Biochemist: The target is a bacterial peptidase M4 C-terminal domain-containing protein: MNRGALKGPFFYGRRKPLPRNGGVHTNSGIVNKAAYLLSQGGTHYGVSVTGIGRDKMGNIFYRALAYYLTPTANFSQLRAACVQAAADLYGSTSQEVNAVKQAFNAVGVY

The starting nanobody is: QVQLQESGGGLVQPGGSLRLSCAASGTGSLGYLMGWYRQAPGKERELVASIFGDDGPKYAESVEGRFTISRDNVKNTLYLQMNSLKPEDTAMYYCRDFSTFSWGQGTQVTVSS

Computed backbone of the complex, before any changes:
Amino acid sequence: MNRGALKGPFFYGRRKPLPRNGGVHTNSGIVNKAAYLLSQGGTHYGVSVTGIGRDKMGNIFYRALAYYLTPTANFSQLRAACVQAAADLYGSTSQEVNAVKQAFNAVGVY
Amino acid sequence: QVQLQESGGGLVQPGGSLRLSCAASGTGSLGYLMGWYRQAPGKERELVASIFGDDGPKYAESVEGRFTISRDNVKNTLYLQMNSLKPEDTAMYYCRDFSTFSWGQGTQVTVSS
């Protein structure tokens, strides 16, 4: 009976949608897709992302991982870390910060 | 559920080399974004290398030029080639998959002076 936050003795089966973060297809693909969109750009579920290239994407993720993520991080904390890393590297009002936000928006991570 | 399994640690003399491996157990796949961390006794866990698809690897300053991160997508395995090892490289080494935030169990590297 008890199989999640919504599953007490009086609740139906699974939540709607299935336990997915932000409605994206699979949790295992969320970071991969965000990194791809950030690097190459594109439109995903109607959200457009300006690509900033592989080197800037790599710099942002490395800094986020090295300085801002904790051992118990989740997807929202990863987004916050990447936004901060982009701001550190390229400026808080930069195209790169905006692109990070767009990429994570596109994969349903806020 | 995907679990990560590190291997290749051991005891090595200063100046020596080791290659660490990290494989997903069962039917899981390694994510696009992967990293190697290490934790020495009494210290915080620190990132030493990361790799992001076609972006090329990134390294901590302390290991740049000595360590090489790579991946083999056919074998679904992440590697850390460690050359010119120093006693300060002694630590438990962990891989981390940022698609799931999973950690491996760790593999001990001991560089005896």

Structural biologist: Every structure and binding outcome here is predicted from a modelled interface, not measured.

Biochemist: Numbering sequentially, the binder's CDR2 Asp55 rests against target Arg54. Is Asp55 to Leu an upgrade or a downgrade?

Structural biologist: Neither; a predicted sideways move, so the parent sequence stays. Leucine still meets Arg54, suggesting the charge is dispensable. Binder Phe52 gains target Ala35, while binder Lys58 loses its salt bridge to the target's own Asp55.

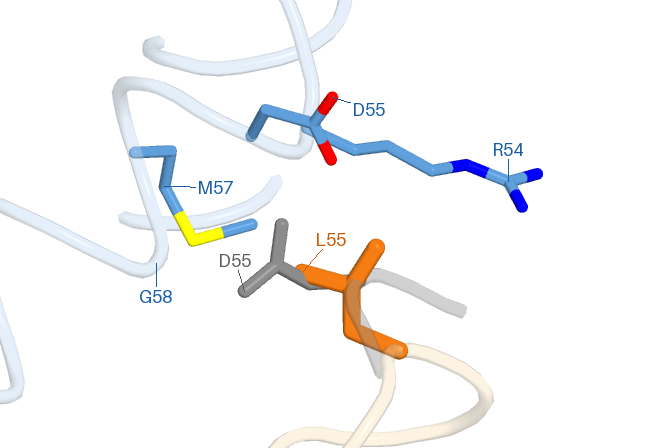
Asp55 to Leu near target Arg54, with old side chains gray, new ones orange and target residues blue. These views use one predicted model apiece and draw its polar contacts as dashes; only those that persist from model to model count as bonds in the text.

Biochemist: Besides that bridge, CDR2 Lys58 contacts target Gly58, Asn59 and Tyr62, hydrogen-bonding to Asn59. Does Lys58 to Ser strengthen binding?

Structural biologist: No, predicted binding weakens sharply, with no reliable pose. Serine is probably too short to cover that helix.

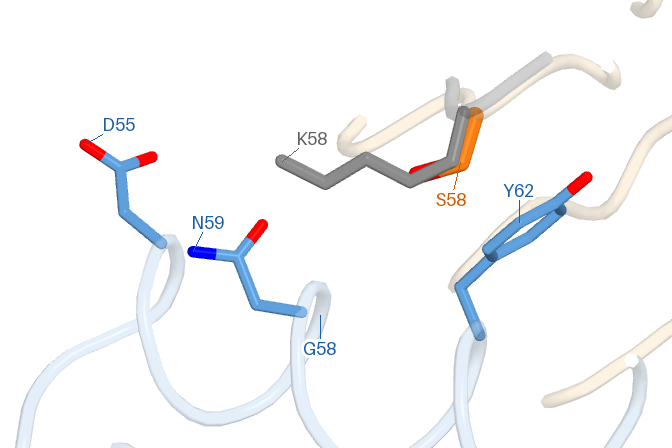
Lys58 to Ser near target Gly58 and Tyr62.

Biochemist: CDR1 Leu33 touches target Val31, Ala35 and Phe61; CDR3 Arg96 hydrogen-bonds to the backbone of target Thr70 and Pro71. Leu33 to Val with Arg96 to Lys: gain, loss or wash?

Structural biologist: A predicted loss, with uncertain placement. Valine has less reach and lysine fewer hydrogen-bond donors, but either could be responsible.

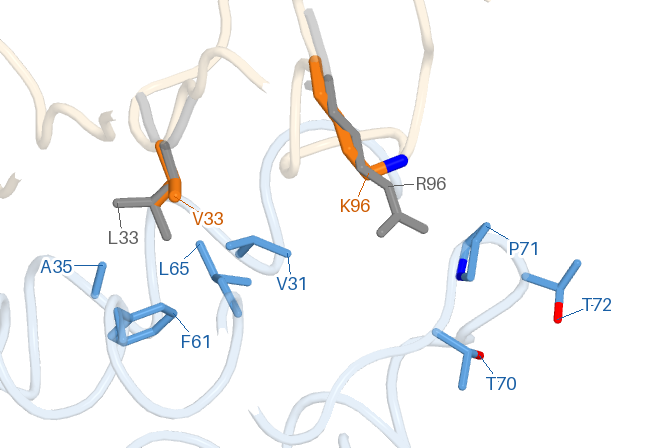
Leu33 to Val and Arg96 to Lys near target Phe61 and Pro71.

Biochemist: At that same Val31, Ala35 and Phe61 patch, should the binder avoid Leu33 to Asp?

Structural biologist: Yes, predicted binding drops steeply, and no convincing pose emerges. Burying a charge among nonpolar side chains is probably costly.

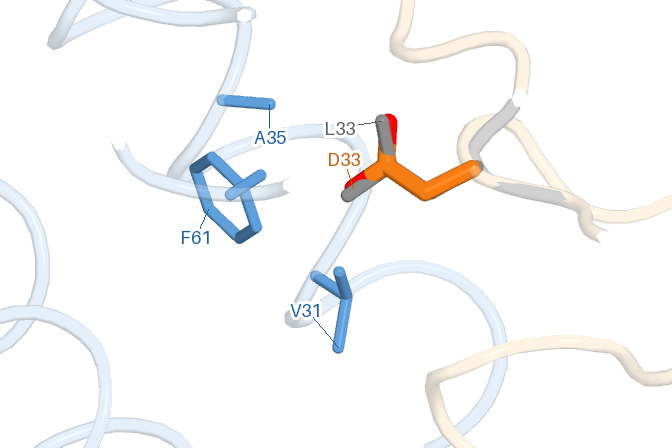
Leu33 to Asp near target Val31, Ala35 and Phe61.

Biochemist: CDR2 Phe52 lies against target Met57, Gly58 and Phe61. How would a Phe52 to His candidate fare?

Structural biologist: Likely worse than the parent sequence, with no dependable pose. A smaller, polar ring presumably suits this greasy surface less well.

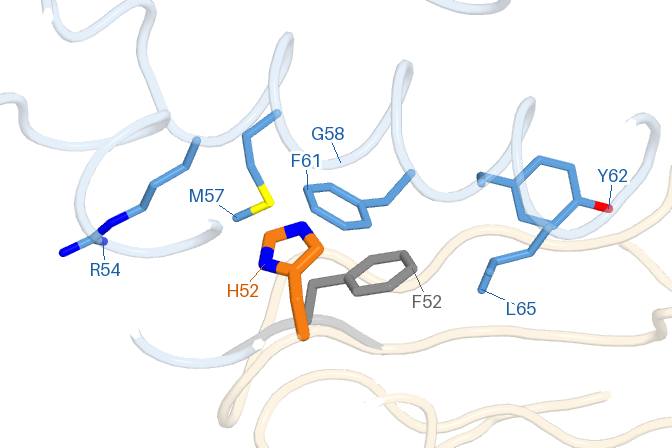
Phe52 to His near target Met57, Gly58 and Phe61.

Biochemist: CDR3 Phe101 nestles among target Ala73, Asn74, Phe75 and Leu78. Which way does affinity move with Phe101 to Gln?

Structural biologist: Far downward in the prediction, and the pose is unresolved. A flexible amide is probably a poor substitute for a broad hydrophobic ring.

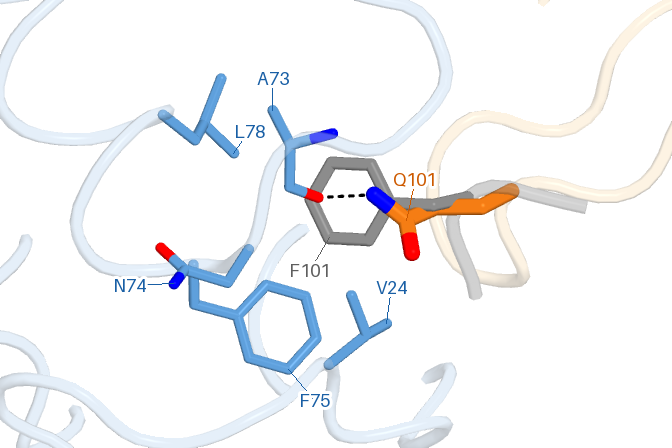
Phe101 to Gln near target Phe75 and Leu78.

Biochemist: Back at binder Leu33, against target Val31, Ala35 and Phe61, is Leu33 to Tyr an upgrade or a downgrade?

Structural biologist: A large predicted downgrade, without a trustworthy pose. Tyrosine may be too bulky, so size seems to matter alongside hydrophobicity.

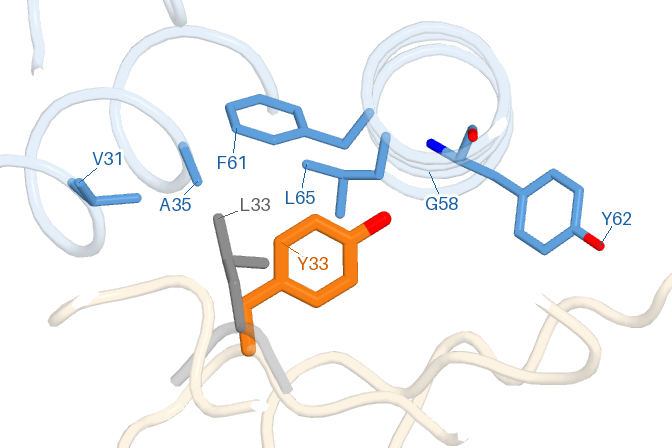
Leu33 to Tyr near target Val31 and Phe61.

Biochemist: CDR1 Tyr32 contacts target Asn32 and Ala35, with a backbone hydrogen bond to Asn32. Does Tyr32 to Phe strengthen binding?

Structural biologist: Yes, stronger binding is predicted, and this becomes the parent sequence. The ring keeps its packing, though the hydrogen bond disappears. The contacts don't explain the gain; perhaps the ring buries more easily without a hydroxyl.

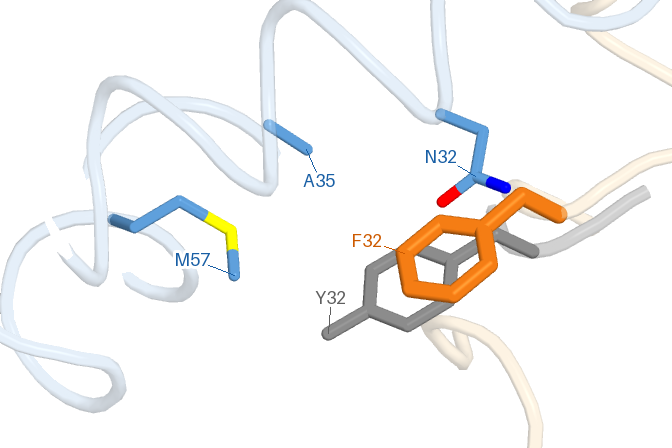
Tyr32 to Phe near target Asn32 and Ala35.

Biochemist: CDR2 Gly56 makes no lasting target contact. Gly56 to Tyr: gain, loss or wash?

Structural biologist: A predicted gain, carried forward. Tyrosine settles against target Arg54, while binder Asp55 loses its packing and a salt bridge there, and binder Phe32 reaches target Phe11. The ring plausibly buries surface that glycine cannot.

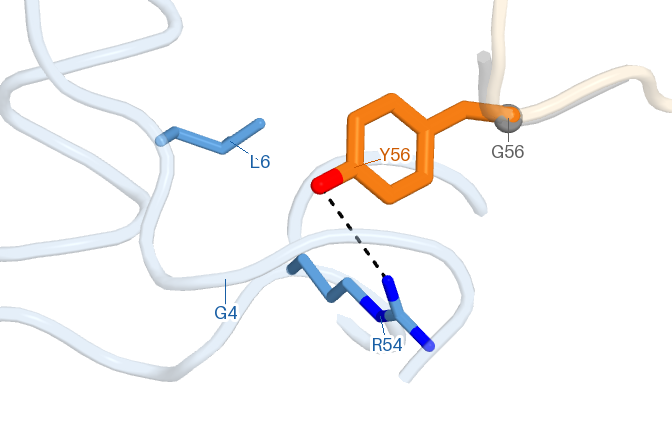
Gly56 to Tyr near target Leu6 and Arg54.

Biochemist: Binder Phe32 now touches target Phe10, Phe11 and Asn32; CDR2 Gly53 has no consistent partner. Should Phe32 to Ile with Gly53 to Ile be avoided?

Structural biologist: Yes, predicted binding falls heavily, and placement is uncertain. Lost aromatic packing or a crowded CDR2 could each account for it.

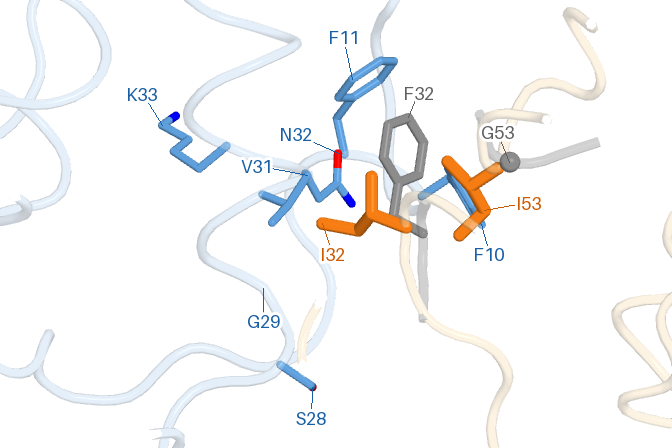
Phe32 to Ile and Gly53 to Ile near target Phe10, Phe11 and Asn32.

Biochemist: With binder Phe101 against target Ala73, Asn74, Phe75 and Leu78, how would Phe101 to Leu fare?

Structural biologist: Likely much worse. Leucine keeps Asn74 and Phe75 but misses Ala73 and Leu78. Binder Phe32 and Phe52 lose target Phe11 and Ala35 respectively, although binder Asp55 regains its Arg54 salt bridge. Hydrophobicity alone seems insufficient without the ring's breadth.

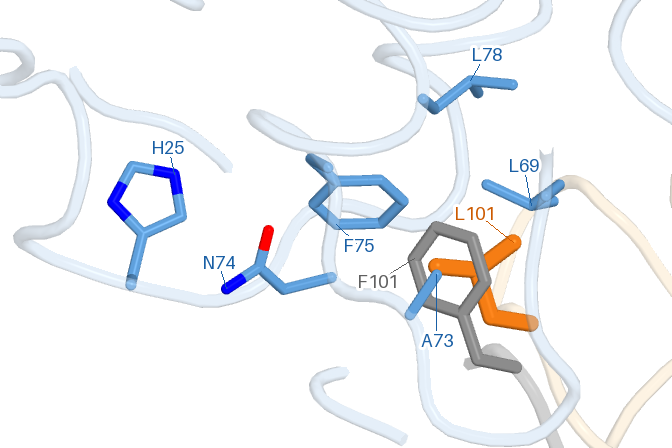
Phe101 to Leu near target Phe75 and Leu78.

Biochemist: Binder Gly53 lacks a steady contact, and Tyr56 leans on target Arg54. Where does affinity go with Gly53 to Met plus Tyr56 to Trp?

Structural biologist: Steeply downward in the model, with no credible pose. Both candidates replacing Gly53 suffer, hinting that the loop needs glycine, but neither isolates it.

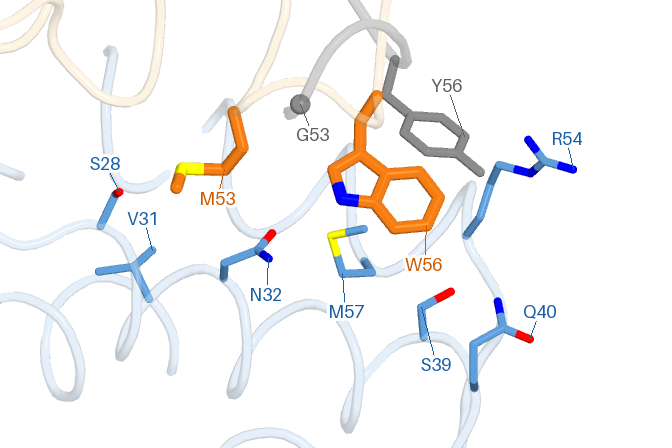
Gly53 to Met and Tyr56 to Trp near target Arg54 and Met57.

Biochemist: Binder Lys58 currently covers target Gly58 and Tyr62 and hydrogen-bonds to Asn59. Is Lys58 to Leu an upgrade or a downgrade?

Structural biologist: A predicted upgrade, and the new parent sequence. Leucine keeps the packing without the hydrogen bond. Given serine's result, nonpolar bulk probably matters more here than charge.

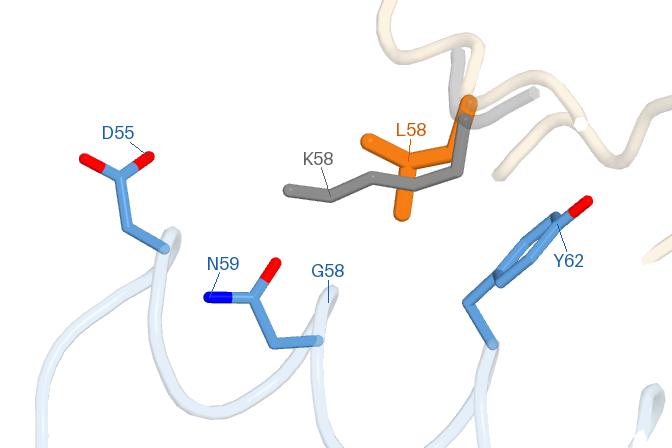
Lys58 to Leu near target Gly58 and Tyr62.

Biochemist: CDR3 Thr100 has no persistent target contact. Does Thr100 to Asn strengthen binding?

Structural biologist: Yes, in the prediction, so it is kept. Asparagine makes no steady contact either, leaving the improvement unexplained.

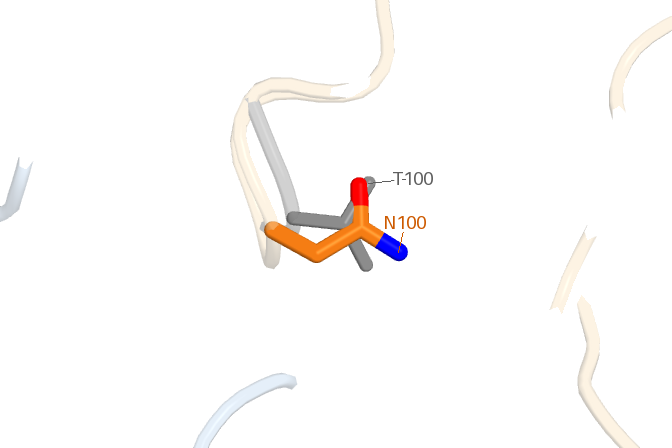
Thr100 to Asn, with no target residue close enough to draw.

Biochemist: In CDR2, Ser50 grazes target Tyr62 and Leu65, while Asp55 now lacks a regular partner. Ser50 to Ile with Asp55 to Met: gain, loss or wash?

Structural biologist: A predicted gain, and both are retained. The pose shifts, isoleucine packs against Tyr62 and Leu65, and methionine just brushes target Ala5. Fuller hydrophobic packing may help, but neither mutation can take sole credit.

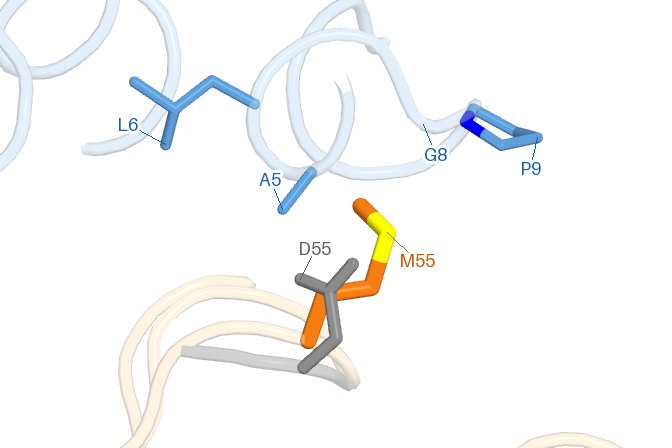
Asp55 to Met near target Ala5 and Leu6.

Biochemist: Binder Phe101 now contacts target Leu69 as well as Ala73, Asn74, Phe75 and Leu78. Should Phe101 to Pro be avoided?

Structural biologist: Yes, predicted binding drops severely, with no reliable pose. Like glutamine and leucine, proline probably cannot fill the ring's space, and it may also distort CDR3.

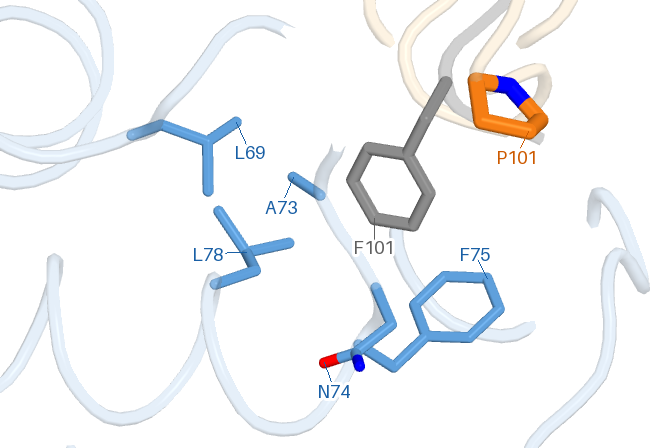
Phe101 to Pro near target Leu69, Phe75 and Leu78.

Biochemist: Which candidate is best overall?

Structural biologist: The one carrying Phe32, Ile50, Met55, Tyr56, Leu58 and Asn100. It is predicted to bind far better than the start, with a confidently modelled interface: QVQLQESGGGLVQPGGSLRLSCAASGTGSLGFLMGWYRQAPGKERELVAIIFGDMYPLYAESVEGRFTISRDNVKNTLYLQMNSLKPEDTAMYYCRDFSNFSWGQGTQVTVSS

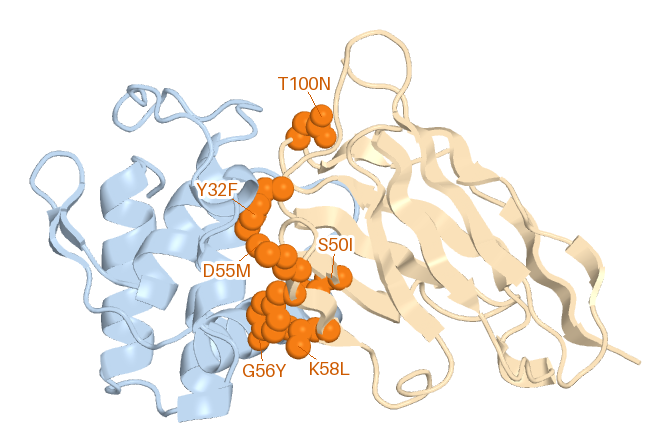
The final complex, target pale blue and binder pale orange, with changed side chains as orange spheres.

Biochemist: What does this target want from a binder?

Structural biologist: The predictions favor well-fitted hydrophobic side chains over its helices. Binder Leu47, Ile50 and Leu58 cover target Tyr62, while the medium-sized Leu33 meets Val31, Phe61 and Leu65. Aromatic rings suit binder position 32 against target Phe10 and Phe11, 52 against Met57 and Phe61, 56 against Arg54, and especially 101 against Phe75 and Leu78. Binder Arg96 and Trp103 supply hydrogen bonds to the target's backbone around Pro71.

In the binder, the predictions argue against charge or extra bulk at 33, histidine at 52, serine at 58 and giving up the ring at 101. More tentatively, they favor leaving Gly53 and Arg96 alone.